Scientist: How does a small protein grip a site made largely of loops, where exposed backbone and greasy patches lie among charged side chains? The target is a thiol-disulfide isomerase or thioredoxin from Cyclobacteriaceae, and the binder is a 71-residue minibinder.

Target: MKIILTILTCLLLINTGANDNNNFKAEFNNALKKNADISELAQGEAAVINIWATWCGPCIREIPEMNELVQEYSNKNVRFLAFSNEPMSTYKSFLKKRPDFKFDYELSFGDARSISLLKALDKQRGGTAIPLHILINKDGEVEEVFIGASPANIQKIKTFLDKQASAE

Starting binder: MTLEEFLDENDVGIPAEEDEDSDEVNKEVYEEEFEGKTYYIVYRLYKKKDEDGDIYYEQEREVYENYNPNQ

Computed backbone of the complex, before any changes:
Amino acid sequence: MKIILTILTCLLLINTGANDNNNFKAEFNNALKKNADISELAQGEAAVINIWATWCGPCIREIPEMNELVQEYSNKNVRFLAFSNEPMSTYKSFLKKRPDFKFDYELSFGDARSISLLKALDKQRGGTAIPLHILINKDGEVEEVFIGASPANIQKIKTFLDKQASAE
Amino acid sequence: MTLEEFLDENDVGIPAEEDEDSDEVNKEVYEEEFEGKTYYIVYRLYKKKDEDGDIYYEQEREVYENYNPNQ
Repeated sequence: MKIILTILTCLLLINTGANDNNNFKAEFNNALKKNADISELAQGEAAVINIWATWCGPCIREIPEMNELVQEYSNKNVRFLAFSNEPMSTYKSFLKKRPDFKFDYELSFGDARSISLLKALDKQRGGTAIPLHILINKDGEVEEVFIGASPANIQKIKTFLDKQASAE
Repeated sequence: MTLEEFLDENDVGIPAEEDEDSDEVNKEVYEEEFEGKTYYIVYRLYKKKDEDGDIYYEQEREVYENYNPNQ
């Protein structure tokens, strides 16, 4: 099946007006209760979420610029959360070969349940390609879901962050 | 923009498949259009060991113009 157009899929998923985004945050927080590294999202917190891997070139290439955003928005009730299905030992081996590498997100390894919930939000590819970015606004709504590390995608994250920082 | 810049902007990682025994643990083919030509980008993911016996993964990208190598 190689011809599926995403626009038609989105039209088939028209909601009844009930805000199902609130259901996702509650379900995600329930999964996070069992996560040793990442705490639940508090009321009023926005999140920039990244599904990644140490072997994913574009995942790695965007991180220095994303670290700048982490620093810039550190006091704005925005969480930066990164999930890899790899074990922590793989990440430690990766770091041994890259002594200058830094990733300033809150990091989680091997949390299959949280990763499965997040990947299910990707209606285009079902989470089969990374980096997968998920933006959750301060109202707890899933605002954006997209794949890749292009400059346009990074600008999309910056625009989202500015919007959240302006909201009280 | 150049073809190289286009390919890098549309670059992705593919996930490892669970319980794979072979060295090549996943393969995906993506179709892209650039300047009126169709390109097929083939990603292969390999499971490897380093000198210390630690497992790591390595992804390779191959690009084919105007034909799908998996047909």

Colleague: The structures here are computed, so every effect on binding is a prediction rather than a measurement.

Scientist: Changes are always to the binder. Leu45, on its second strand, rests against the target's Trp55. What does Leu45Pro do to affinity?

Colleague: It lowers predicted affinity, and no reliable bound arrangement emerges. Proline probably disrupts the strand while removing leucine's hydrophobic contact.

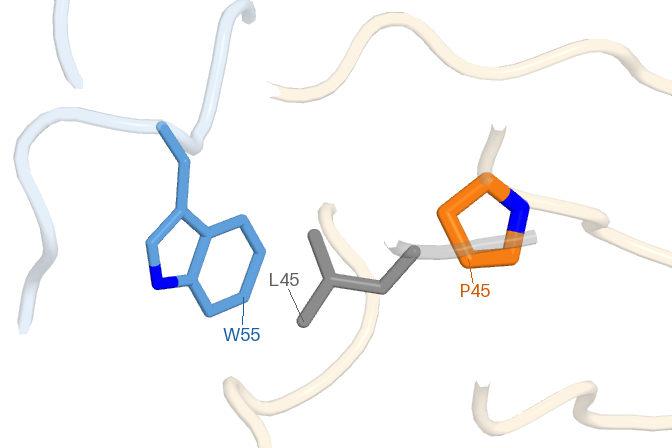
Leu45Pro beside target Trp55, with the old side chain gray, the new one orange and target residues blue. These views use one predicted model apiece and draw its polar contacts as dashes; the text follows the consensus of the predictions, so the two can differ.

Scientist: In the binder's loop, Pro15 lies against target Thr128 and Ala16 grazes Trp55. Does Pro15Ser+Ala16Val improve binding?

Colleague: Yes, by prediction, and it becomes the current lead. Ser15 hydrogen-bonds to target Lys119 and pairs backbones with Thr128, while Val16 packs against Trp55. Binder Asp50 loses its packing against target Lys97. Freeing a backbone NH and enlarging a hydrophobic contact could both help.

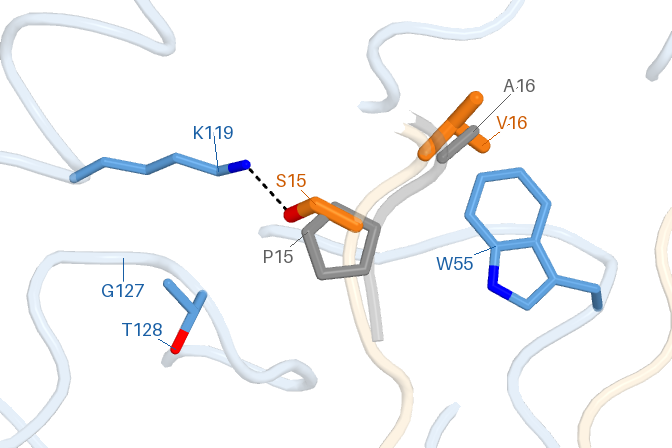
Pro15Ser+Ala16Val with target Trp55, Lys119 and Thr128.

Scientist: Gly13, in that loop, makes a backbone hydrogen bond with target Ile130's backbone. Is Gly13Asp worth synthesizing for tighter binding?

Colleague: No, predicted binding is far worse, with no dependable pose. A side chain here may disturb the close fit between backbones.

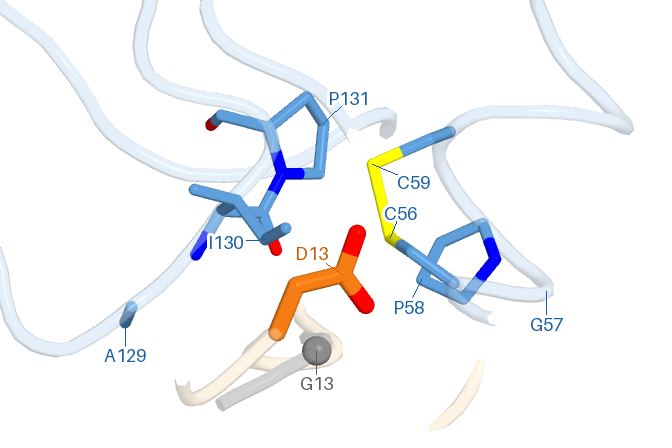
Gly13Asp overlaid on the earlier pose, near target Cys56, Pro58 and Ile130.

Scientist: Leu45 and third-strand Tyr57 both contact target Trp55. What does Leu45Ala+Tyr57Thr do?

Colleague: Predicted affinity falls sharply and the docking becomes uncertain. Two smaller side chains presumably leave the indole poorly covered, though their effects can't be separated.

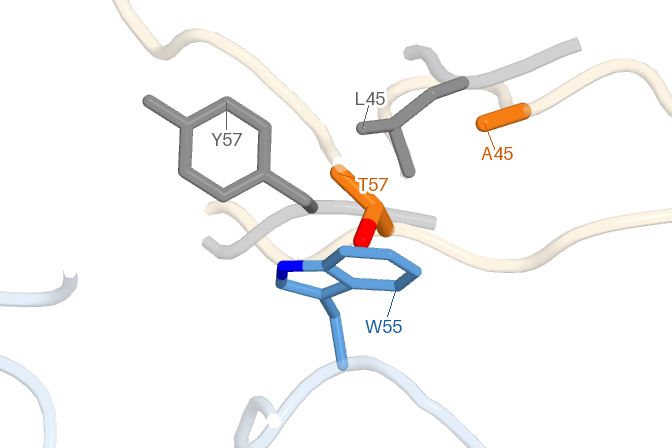
Leu45Ala+Tyr57Thr around target Trp55.

Scientist: Loop residue Val12 sits against target Ala129. Does Val12Ile+Tyr57Glu, which also replaces that Trp55 partner, improve binding?

Colleague: No, it is predicted to be much worse, without a trustworthy pose. Putting a charge beside the indole is a plausible cause, but isoleucine may also fit badly.

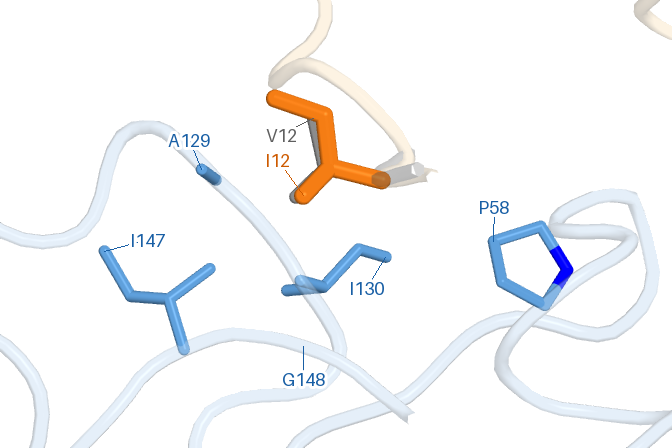
Val12Ile near target Ala129, Ile130 and Ile147.

Scientist: Is Val12Ser, changing only that contact with Ala129, worth making?

Colleague: No, expected binding is far weaker, and the model settles on no clear placement. A small hydroxyl probably can't replace valine's nonpolar packing.

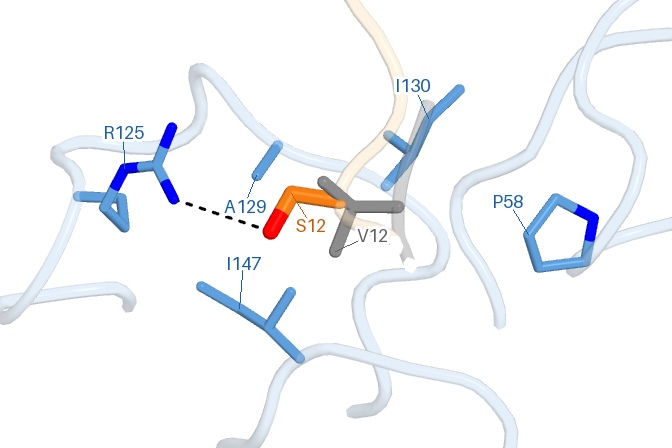
Val12Ser near target Ala129 and Ile147.

Scientist: Asn26, on the first strand, has no consistent target contact. What does Asn26His do?

Colleague: It raises predicted affinity and becomes the current lead. His26 has no consistent contact either, but Val16's backbone gains a hydrogen bond to target Asn85, and binder Tyr30 gains one to target Thr128's backbone. Any influence seems indirect.

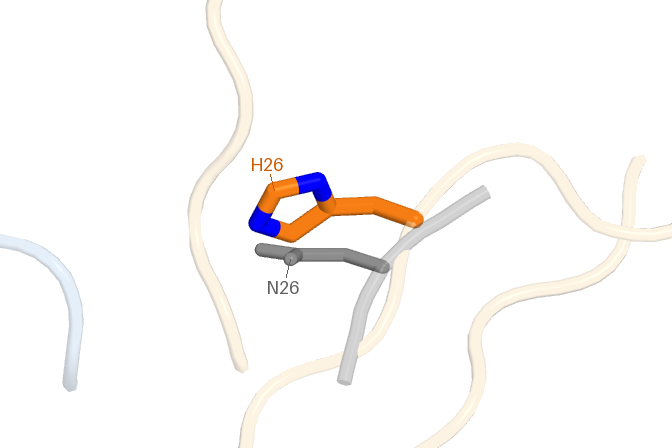
Asn26His, with no target residue close enough to draw.

Scientist: Val16 has that bond to Asn85, while second-strand Lys49 makes no lasting contact. Does Val16Phe+Lys49Arg improve binding?

Colleague: Yes, in the prediction, so both carry forward. Phe16 keeps the bond and packs against target Trp55, and binder Glu17 gains a salt bridge to target Lys119. Arg49 finds no steady partner. Aromatic packing is a likely contributor, though neither change appears alone.

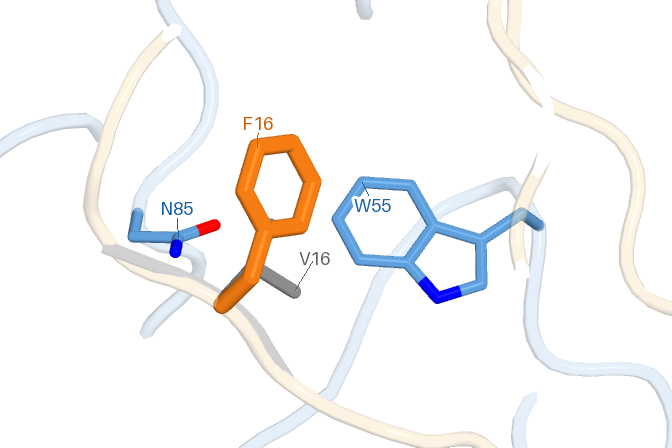
Val16Phe with target Trp55 and Asn85.

Scientist: Tyr30, on the first strand, lies against target Arg125 and Ala129 and hydrogen-bonds to Thr128. Is Tyr30Asp worth synthesizing?

Colleague: No, it is predicted to bind worse. Asp30 and binder Glu28 form salt bridges with Arg125, but tyrosine's contacts go. So do the loop's links from Ile14, Phe16 and Glu17 to target Trp55, Asn85 and Lys119. The tyrosine may help seat that loop.

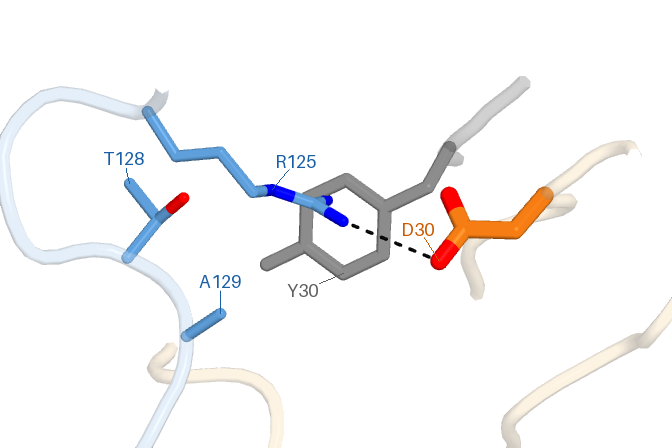
Tyr30Asp with target Arg125, Thr128 and Ala129.

Scientist: What does Val12Glu+Gly13His do, given that these positions meet target Ala129 and Ile130?

Colleague: It greatly lowers predicted affinity and leaves the pose unresolved. Charge on a nonpolar patch and bulk at the glycine could each be responsible.

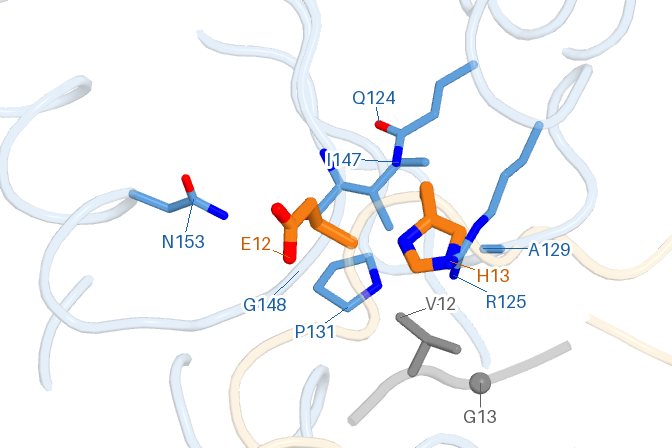
Val12Glu+Gly13His overlaid on the earlier pose, near target Arg125, Ala129 and Ile147.

Scientist: Loop residue Glu17 pairs with target Lys119, and first-strand Glu28 touches Thr128. Does Glu17Asp+Glu28Ala improve binding?

Colleague: Yes, computed binding improves, making this the current lead. Yet Asp17 only brushes target Asn85 and Lys119, and Ala28 has no regular contact. The contacts don't explain the gain.

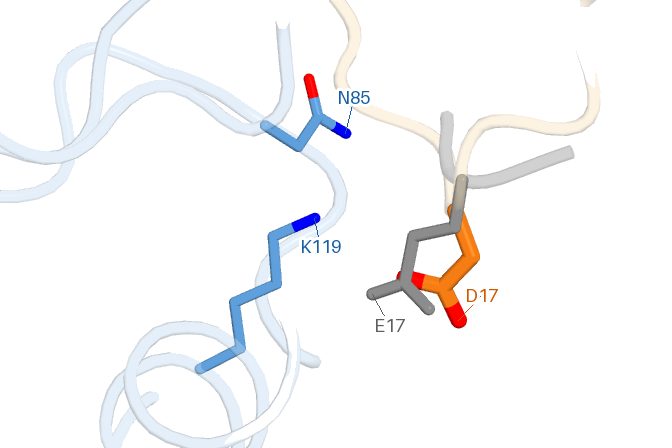
Glu17Asp near target Asn85 and Lys119.

Scientist: Loop residue Asp11 rests on target Pro58, and Gly13 bonds to Ile130. Is Asp11Glu+Gly13Glu worth making?

Colleague: No, predicted binding is much worse, despite new contacts. Glu11 adds a salt bridge to target Arg61 and a backbone bond to Ala149. Glu13 keeps its Ile130 bond and presses against Trp55, Cys56 and Pro58. However, binder Ile14 loses its bond to Trp55, and binder Asp54 loses its packing on Ser93 and salt bridge with Lys96. Accommodating the side chains may shift the binder.

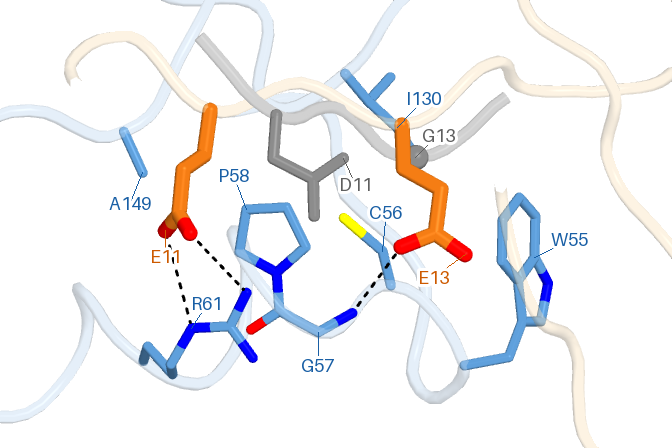
Asp11Glu+Gly13Glu with target Trp55, Pro58, Arg61 and Ile130.

Scientist: Ser15 contacts target Lys119, Thr128 and Ile130, while Tyr30 contacts Arg125, Thr128 and Ala129. What does Ser15Tyr+Tyr30Leu do?

Colleague: Modelled affinity drops steeply. Tyr15 keeps the backbone pairing and packs against target Asn85, Ile115, Lys119 and Thr128, but loses the Lys119 hydrogen bond. Leu30 retains only Arg125, and Ile14's bond to Trp55 disappears. The extra packing apparently can't replace the lost hydrogen bonds.

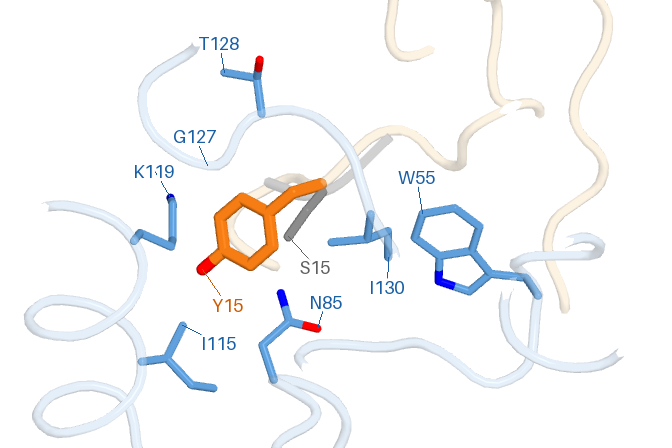
Ser15Tyr with target Asn85, Ile115, Lys119 and Thr128.

Scientist: Val12 touches target Ala129, and first-strand Glu32 forms a salt bridge with Arg125. Does Val12Tyr+Glu32Asp improve binding?

Colleague: No, the prediction is far worse. Tyr12 contacts target Ala129 and Ile147 and hydrogen-bonds to Arg125, and Asp32 keeps the bridge. Nothing there explains the loss, though the ring may be too bulky.

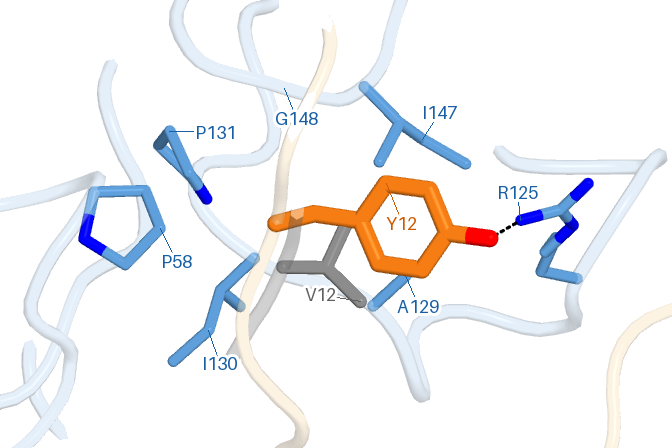
Val12Tyr with target Arg125, Ala129 and Ile147.

Scientist: Is Asp11Tyr, at the contact with target Pro58, worth synthesizing?

Colleague: No, it is expected to bind far worse, and no convincing complex forms. Aromatic rings often pack well on proline, but this loop may need a shorter or acidic residue.

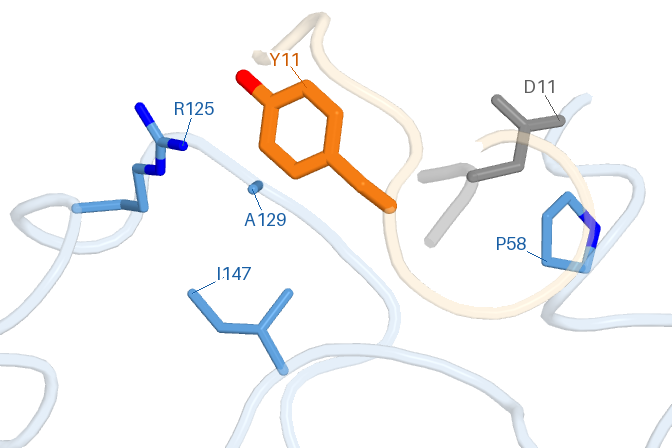
Asp11Tyr near target Pro58, Arg125 and Ala129.

Scientist: Ile14's backbone hydrogen-bonds to target Trp55. What does Ile14Phe do?

Colleague: It lowers predicted affinity substantially. The bond survives, and both Phe14 and Ser15 gain packing against target Thr128, so the contacts leave this unexplained. Isoleucine's branched shape may support the loop better.

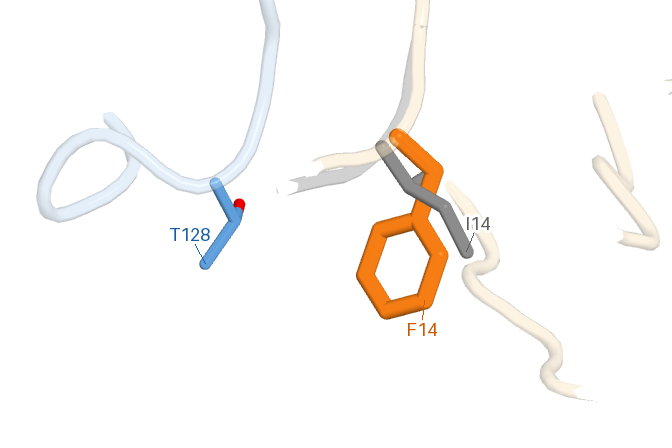
Ile14Phe beside target Thr128.

Scientist: Which design comes out best overall?

Colleague: The one carrying Pro15Ser+Ala16Phe+Glu17Asp+Asn26His+Glu28Ala+Lys49Arg. It is predicted to bind far better than the start, with a confidently modelled interface.

Its sequence: MTLEEFLDENDVGISFDEDEDSDEVHKAVYEEEFEGKTYYIVYRLYKKRDEDGDIYYEQEREVYENYNPNQ

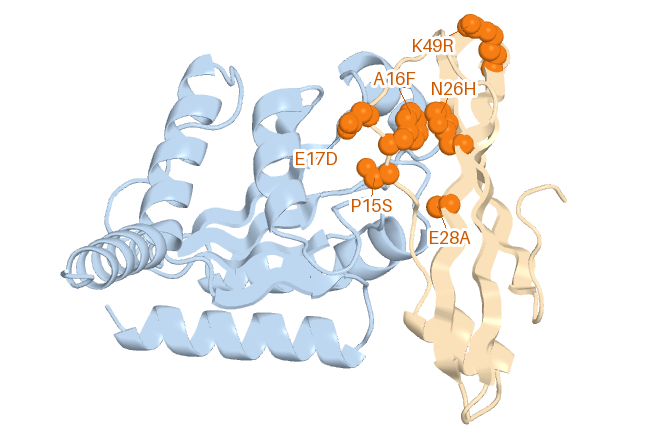
The final complex, with the target pale blue, the binder pale orange and side chains that differ from the start as orange spheres.

Scientist: So what does this target want from a binder?

Colleague: The predictions favor a closely fitted loop at binder positions 11 to 16, whose backbone hydrogen-bonds to target Ile130, Trp55, Thr128 and Asn85. They favor aspartate at 11, compact hydrophobic valine at 12, glycine at 13, isoleucine at 14, small polar serine at 15 and aromatic phenylalanine at 16. The choices at 15 and 16 rest on paired changes.

Around that loop, they favor covering target Trp55 with binder Phe16, Leu45 and Tyr57, and keeping Tyr30 for both packing and hydrogen bonding. Binder Glu32, Asp50 and Asp54 complement target Arg125, Lys97 and Lys96, though their individual value is untested.

They argue against a side chain at 13, a polar replacement at 12, aromatic rings at 11 or 14, proline in the strand at 45, and stripping the cover from Trp55. Added salt bridges or packing are a poor trade in these models when the loop's backbone bonds are lost.